# Fitting a minibinder to a Virgisporangium polyketide cyclase family protein

A leucine on a loop, just past a strand of mixed charged and nonpolar residues, marks one side of this binding site. A helical patch of proline, leucine and glutamate marks the other. The target is a Virgisporangium protein of the polyketide cyclase / dehydrase and lipid transport family, possibly a single domain of it.

Target sequence: METRGAAVRRTVEIAVPAHIAYERMCRIEEYPLFRHQVREVLALSDDTLRWDLPGESFTARLDLREPDRLLQWHSVDGPDCTETVTIQPLSPQRCLVTAELNGPATIVDGLAADLPEFKRQVERDHPPLGHFVNERPPTLNRHRSNWREQRMIGRTSTGERGARQGPAA

Starting minibinder, 64 residues: GRPMSPFRRRSLRLRPEELVEAYRRGEMTPEDRERLRRRRDIYREHAGQSPKAAEVYRALLRIA

This is the structural model for those sequences.
Amino acid sequence: METRGAAVRRTVEIAVPAHIAYERMCRIEEYPLFRHQVREVLALSDDTLRWDLPGESFTARLDLREPDRLLQWHSVDGPDCTETVTIQPLSPQRCLVTAELNGPATIVDGLAADLPEFKRQVERDHPPLGHFVNERPPTLNRHRSNWREQRMIGRTSTGERGARQGPAA
Amino acid sequence: GRPMSPFRRRSLRLRPEELVEAYRRGEMTPEDRERLRRRRDIYREHAGQSPKAAEVYRALLRIA
Repeated sequence: METRGAAVRRTVEIAVPAHIAYERMCRIEEYPLFRHQVREVLALSDDTLRWDLPGESFTARLDLREPDRLLQWHSVDGPDCTETVTIQPLSPQRCLVTAELNGPATIVDGLAADLPEFKRQVERDHPPLGHFVNERPPTLNRHRSNWREQRMIGRTSTGERGARQGPAA
Repeated sequence: GRPMSPFRRRSLRLRPEELVEAYRRGEMTPEDRERLRRRRDIYREHAGQSPKAAEVYRALLRIA
């Protein structure tokens, strides 16, 4: 009777363009920066990542349906856990980010509760006047931990990005 | 929340070789070293199913 499944939904409004919020949300290996219970998220392949949390771990498979609008993953082992992040432009410089999570309450409640910290970090890194940030503004995370920008984009239309953010390997 | 140490924050973007070098130069706290060993162990556990995991594990073998 413990560890019951929960469905949690949280929305934040972020003062950045939707594509910026999407790019940052797709940097899943950086989730420990804003999700305090996440110790590590480590890419195992182009579409699988190992999540390491206090007391449990699981592998997630990344499902991607609509670039700049939707990021989804589901666990393939360990606890049954899913997240769907949707991003909705409100204006050229503002968007809504909604995280919908299903899984053990001990996991999903904390992941959802940290979404405001994601907002704070993204807005700090992309201020309206500071759009010219060194490290080149738009696709800021082209490092290898940024496999996901390539994934996100390698989806639909033209293309590809091959532009791995500094993937050495 | 609790602030993430500056090294931990940087480490999320470092390549495996850079992490090993920081380890060797004594730039890691005990917590940082334990975190790196845990990361190595995760890649070890998945090296049989993923060439990427095997490559990272091999690079990380050079830590204690």

Nothing here is measured: all structures and effects on binding are a model's predictions.

The binder's first helix and preceding loop face target E30, P32 and L33, while its third helix crosses target E40, L42 and L44. Each mutant is made from, and compared with, the best design so far, called the template. Edits always refer to binder residues.

## The two faces of the interface

The first mutant, R35->K, changes a third-helix arginine that only grazes target E40. Predicted affinity falls. The lysine finds no lasting partner, perhaps because its reach is shorter.

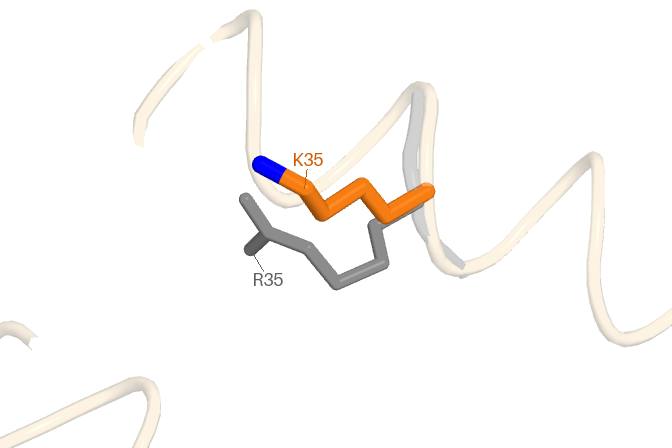
R35->K with the old binder overlaid on the new pose, old side chain gray and new orange; target residues, blue elsewhere, are too distant to appear. Here and below, any dashes link polar atoms that lie close in one sampled model; the text goes by what most predictions agree on, which may be fewer bonds.

M4->P + R13->E alters a loop methionine resting on target P32 and L33, and a first-helix arginine salt-bridged to target E30. Predicted binding is reduced. Neither replacement holds a contact, and the pose shifts. Lost packing and repulsion between glutamates could both contribute.

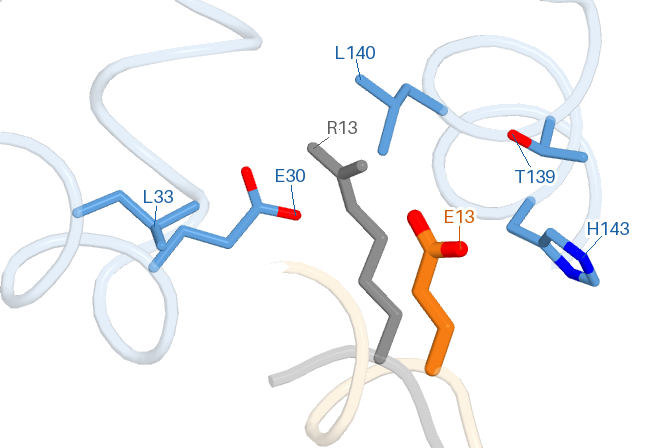
R13->E with target E30, L33 and L140.

In the third helix, H46->F replaces a histidine lying against target L44 and R50. Predicted affinity increases, and this mutant becomes the template. Phenylalanine keeps the same partners, so its larger, nonpolar ring probably suits the leucine and the arginine's hydrocarbon stem better.

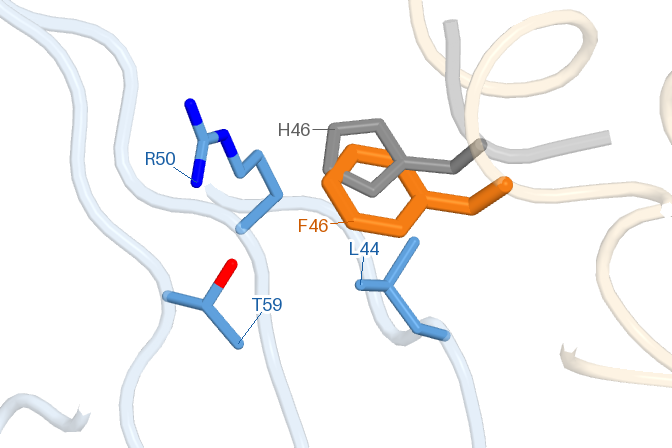
H46->F with target L44, R50 and T59.

R8->Q + R35->H removes two arginines: R8 hydrogen-bonds to the backbone of target V38 and R39, and R35 now leans on target E40. The pair is computed to be favorable and joins H46->F in the template. Q8 has no stable contact, while H35 hydrogen-bonds to target E40. That bond may help, but neither edit is tested alone.

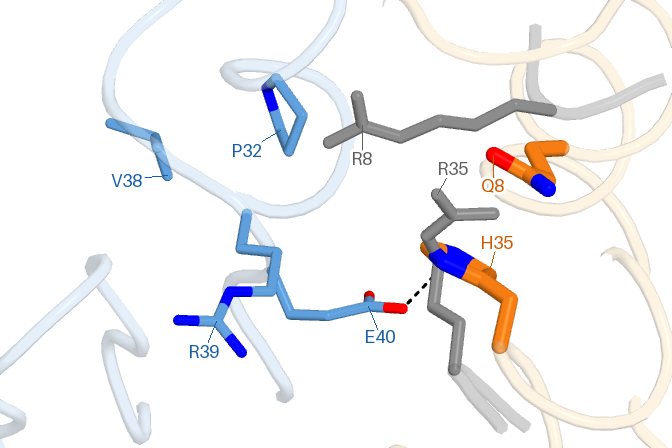
R8->Q + R35->H with target P32, V38, R39 and E40.

R9->Y changes a first-helix arginine that sits against target L33. Predicted affinity falls sharply. Tyrosine still touches that leucine, but the pose shifts. A rigid ring may fit less easily than a flexible chain, though the contacts do not explain so large a loss.

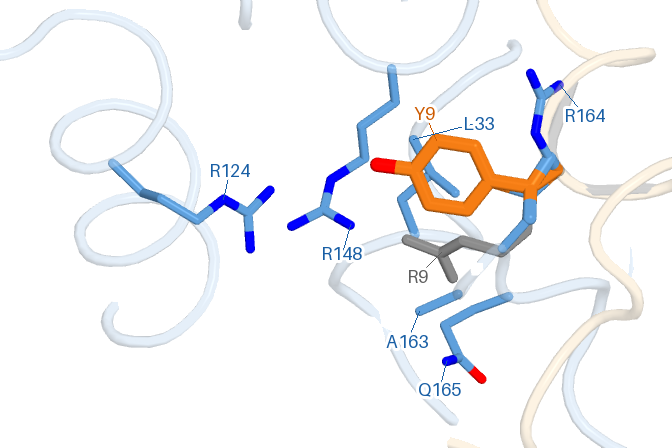
R9->Y, overlaid on the new pose, with target L33, R124 and R148.

## Around the target's L44 loop

R38->Q + S50->I edits an arginine close to the like-charged target R39, and a loop serine hydrogen-bonded to the backbone of target L44. The combination is predicted to impair binding. Q38 makes no lasting contact, I50 rests on target L44, and the binder shifts. Losing the hydrogen bond may outweigh any relief from repulsion.

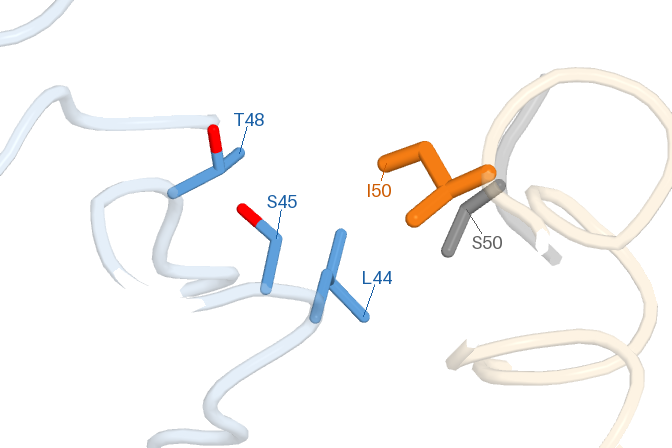
S50->I with target L44, S45 and T48.

F46->Y adds a hydroxyl to the ring that covers target L44 and R50. Predicted binding is greatly reduced. Tyrosine keeps target L44 but loses R50, suggesting that the polar tip is hard to accommodate without disturbing the ring's packing.

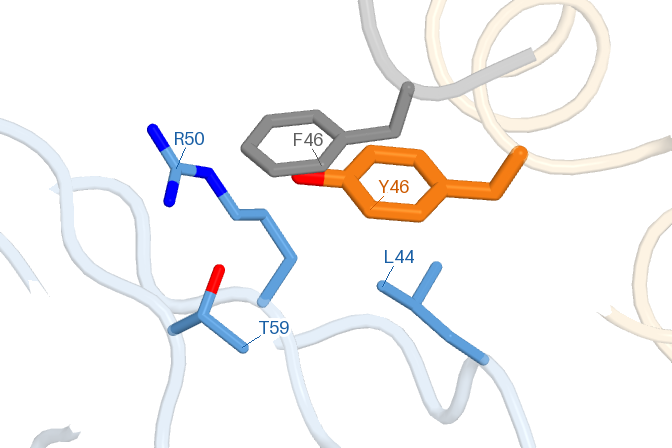
F46->Y with target L44, R50 and T59.

## Nonpolar contacts across the site

L12->E puts a charge in place of a first-helix leucine nestled against target P32 and L33. Predicted affinity decreases steeply. The glutamate holds no contact and the binder adopts a different pose, probably because this nonpolar patch cannot compensate a carboxylate for leaving water.

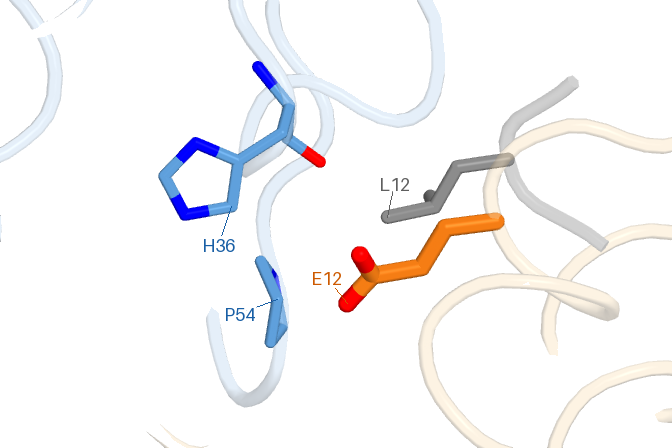
L12->E, overlaid on the new pose, with target H36 and P54.

L12->F offers the same target pair, P32 and L33, an aromatic ring. Predicted binding is essentially unchanged, and the template keeps leucine. Phenylalanine preserves both contacts, so nonpolar character seems to matter more here than exact shape.

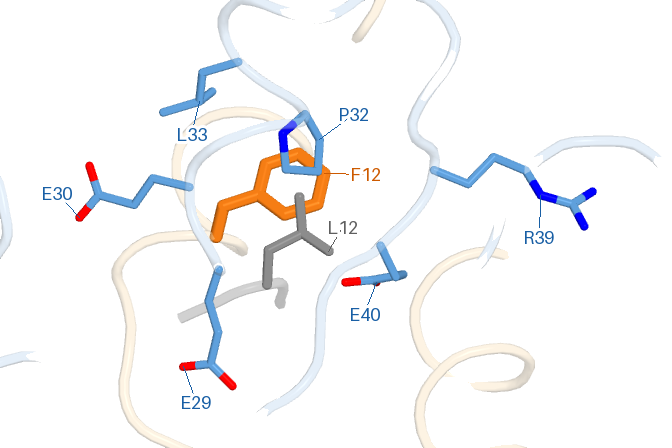
L12->F with target E30, P32 and L33.

R9->H + I42->L changes the arginine on target L33 and a third-helix isoleucine touching target L42, R50 and D52. The pair is computed to be strongly unfavorable. Histidine retains target L33, while the new leucine trades target R50 for E40 in a shifted pose. Either the ring or the altered branching could be responsible.

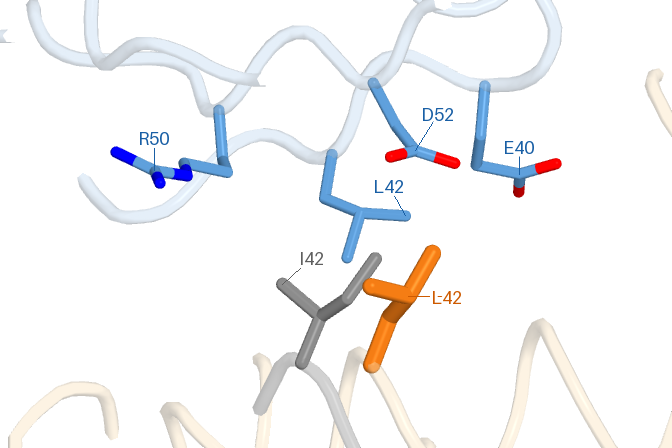
I42->L with target E40, L42, R50 and D52.

S50->L changes only the serine bonded to the backbone of target L44. Predicted affinity decreases. Leucine lies against that residue, but its side chain cannot hydrogen-bond. As in the isoleucine mutant, added packing apparently fails to replace the polar link.

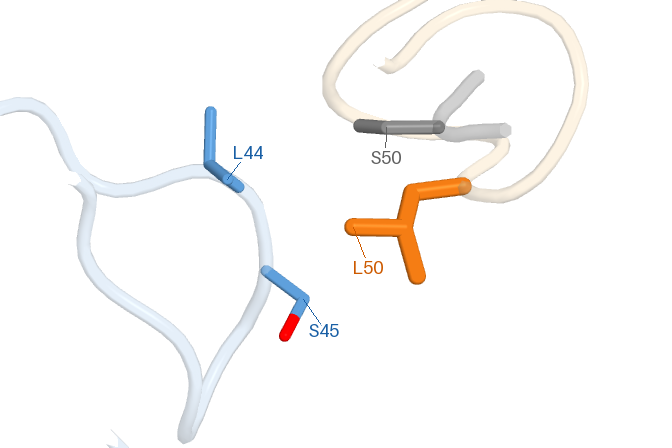
S50->L with target L44 and S45.

M4->L + F46->Y alters the methionine on target P32 and L33 and the ring on target L44 and R50. Predicted affinity falls a long way. L4 merely brushes target P32 and R39. Y46 keeps target L44 and hydrogen-bonds to T59, but again loses R50. Tyrosine alone already carries a large predicted cost, so the leucine's share is unclear.

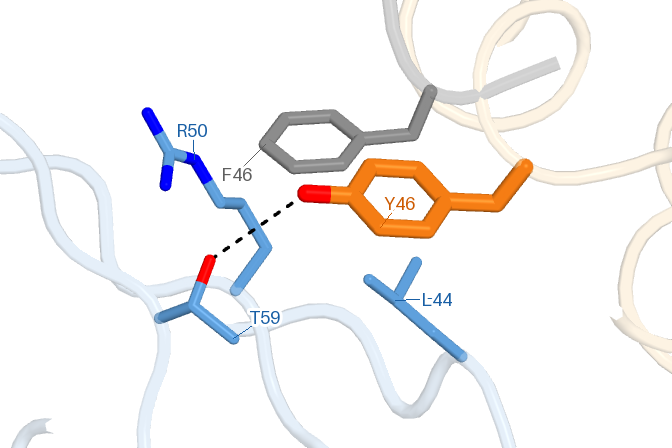
F46->Y in the double mutant, with target L44, R50 and T59.

M4->V shortens the side chain spanning target P32 and L33. This edit is predicted to impair binding severely. Valine reaches only target L33, the pose shifts, and binder L12 also loses target P32. Methionine's length and flexibility probably help seat this end of the binder.

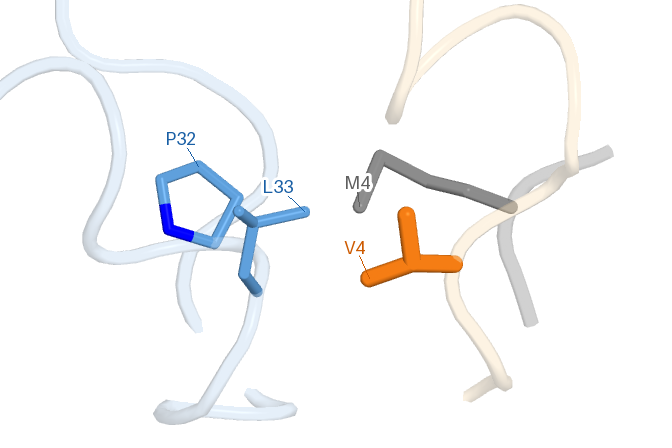
M4->V, overlaid on the new pose, with target P32 and L33.

## Charged residues and their neighbors

R39->F replaces a third-helix arginine that forms a salt bridge with target E40 and lies along E40 and L42. Predicted binding is much reduced. The binder takes a different pose, with the ring against target P17, H19 and I20. Arginine's charged tip and hydrocarbon stem likely anchor the original placement together.

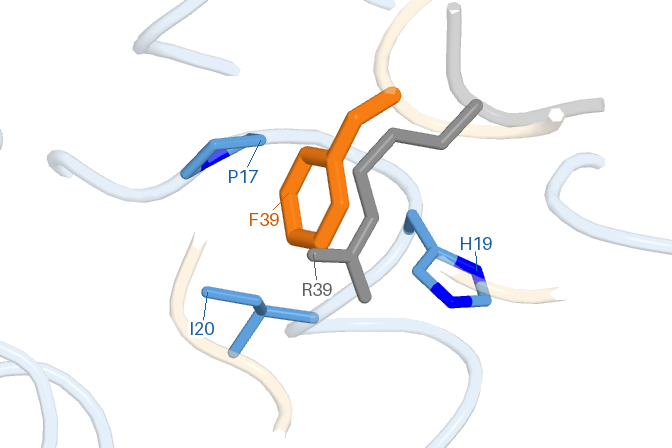
R39->F, overlaid on the new pose, with target P17, H19 and I20.

In the fourth helix, K52->R + A53->W changes a lysine resting on target A43 and L44, and an alanine that scarcely reaches target L44. The result is computed to be highly unfavorable. No reliable pose emerges, so new contacts cannot be assigned. Crowding by the bulky tryptophan is one possibility.

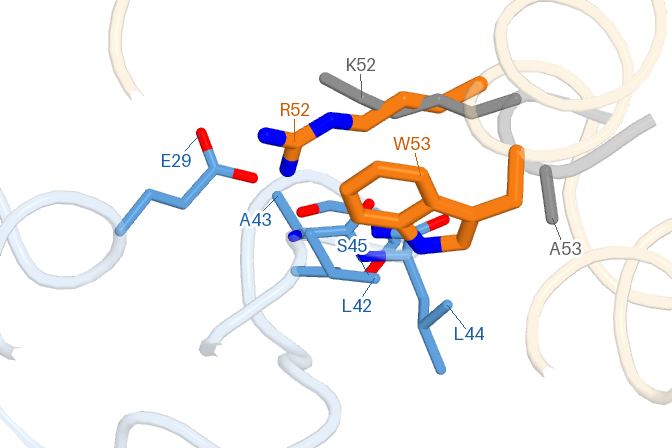
K52->R + A53->W, overlaid on the earlier pose, with target A43, L44 and S45.

R13->Y + I42->M replaces the arginine paired with target E30 and the isoleucine against target L42, R50 and D52. Predicted affinity decreases greatly. In a shifted pose, tyrosine meets target L33 and L140, and methionine meets target E40 and L42. The missing salt bridge and the rearranged strand packing may both matter.

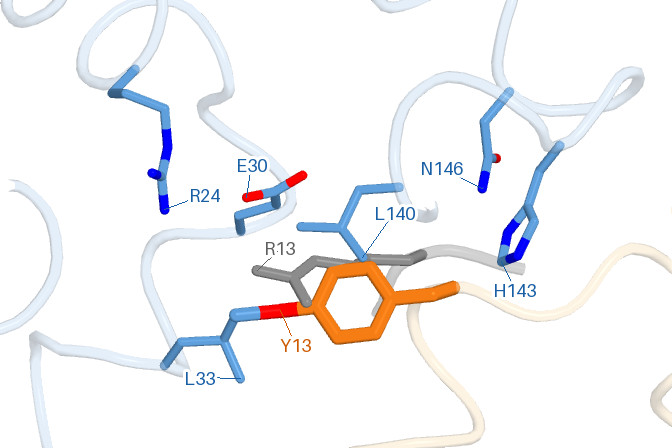
R13->Y with target E30, L33 and L140.

K52->R alone swaps the lysine on target A43 and L44. Predicted binding stays about the same, so lysine remains. Arginine keeps those contacts and adds a hydrogen bond to the backbone of target S45 and a salt bridge to target D46, gains perhaps offset by lost hydration. This points to tryptophan, alone or combined with arginine, as the problem in the earlier pair.

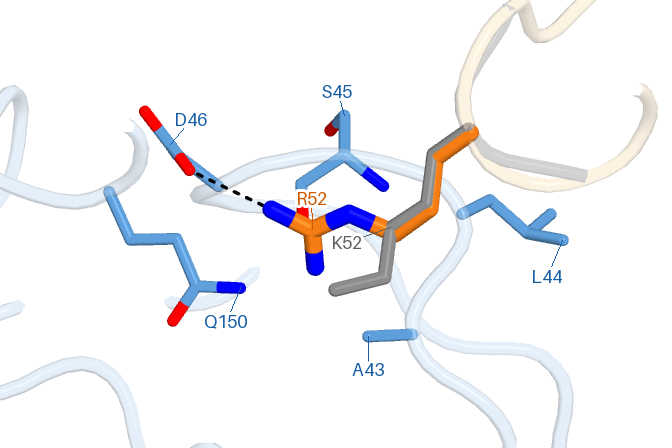
K52->R, overlaid on the new pose, with target A43, L44, S45 and D46.

F46->H returns the ring on target L44 and R50 to histidine. Predicted affinity falls. The partners stay the same although the pose shifts, which supports a preference for a wholly nonpolar ring.

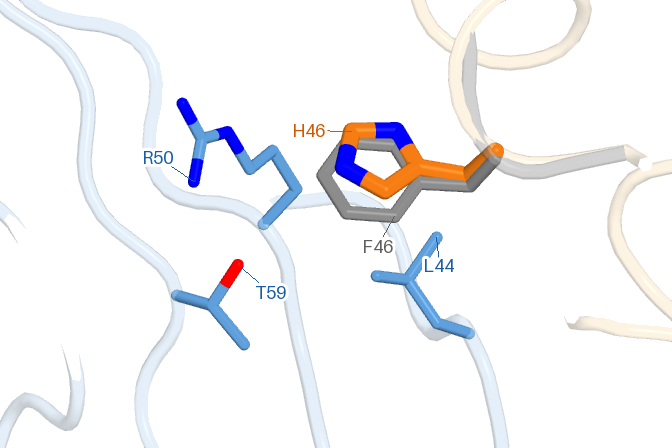
F46->H, overlaid on the new pose, with target L44, R50 and T59.

R9->K + R13->K exchanges the arginine on target L33 and the one salt-bridged to target E30, near the like-charged target R24. Predicted binding is roughly unchanged, and the template stands. The lysines still lie against target L33 and E30, respectively. K13 lacks the salt bridge but also avoids target R24, effects that may cancel.

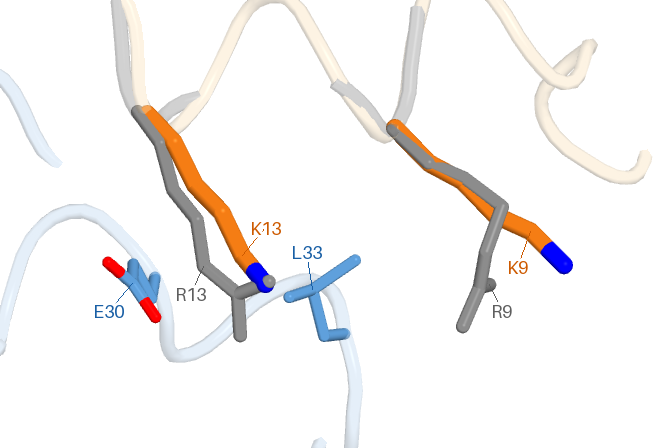
R9->K + R13->K, overlaid on the new pose, with target E30 and L33.

## The whole interface

The best design carries R8->Q + R35->H + H46->F. Its predicted binding is greatly improved over the start, and its interface is modelled with confidence.

Final sequence: GRPMSPFQRRSLRLRPEELVEAYRRGEMTPEDREHLRRRRDIYREFAGQSPKAAEVYRALLRIA

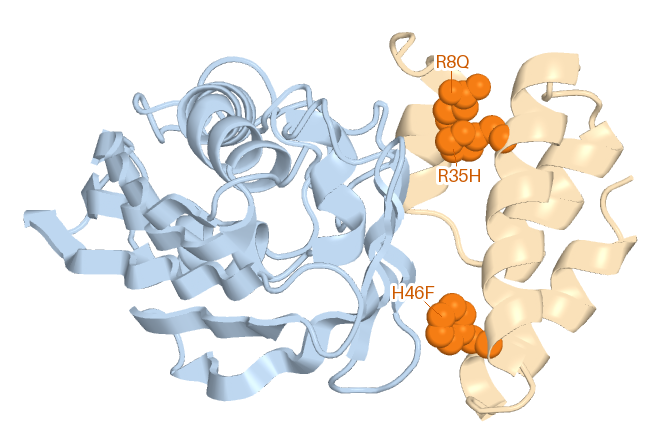
The final complex, target pale blue and binder pale orange, with side chains that differ from the start as orange spheres.

Against target P32 and L33, the predictions favor methionine at binder position 4 and a nonpolar leucine or phenylalanine at 12. Binder positions 9 and 13 suit long, flexible, positive side chains, either arginine or lysine.

Along the target's strands and loop, they favor binder R39 paired with target E40, and phenylalanine at 46 over target L44 and R50. Serine at binder position 50 supplies a backbone hydrogen bond, and 52 accepts lysine or arginine. Binder H35, together with Q8, and I42 are also preferred, though only combined edits support them.

The predictions argue against a negative charge at binder position 12, a shorter side chain at 4, aromatic rings at 9 or 39, tyrosine at 46, large nonpolar residues at 50 and, probably, tryptophan at 53.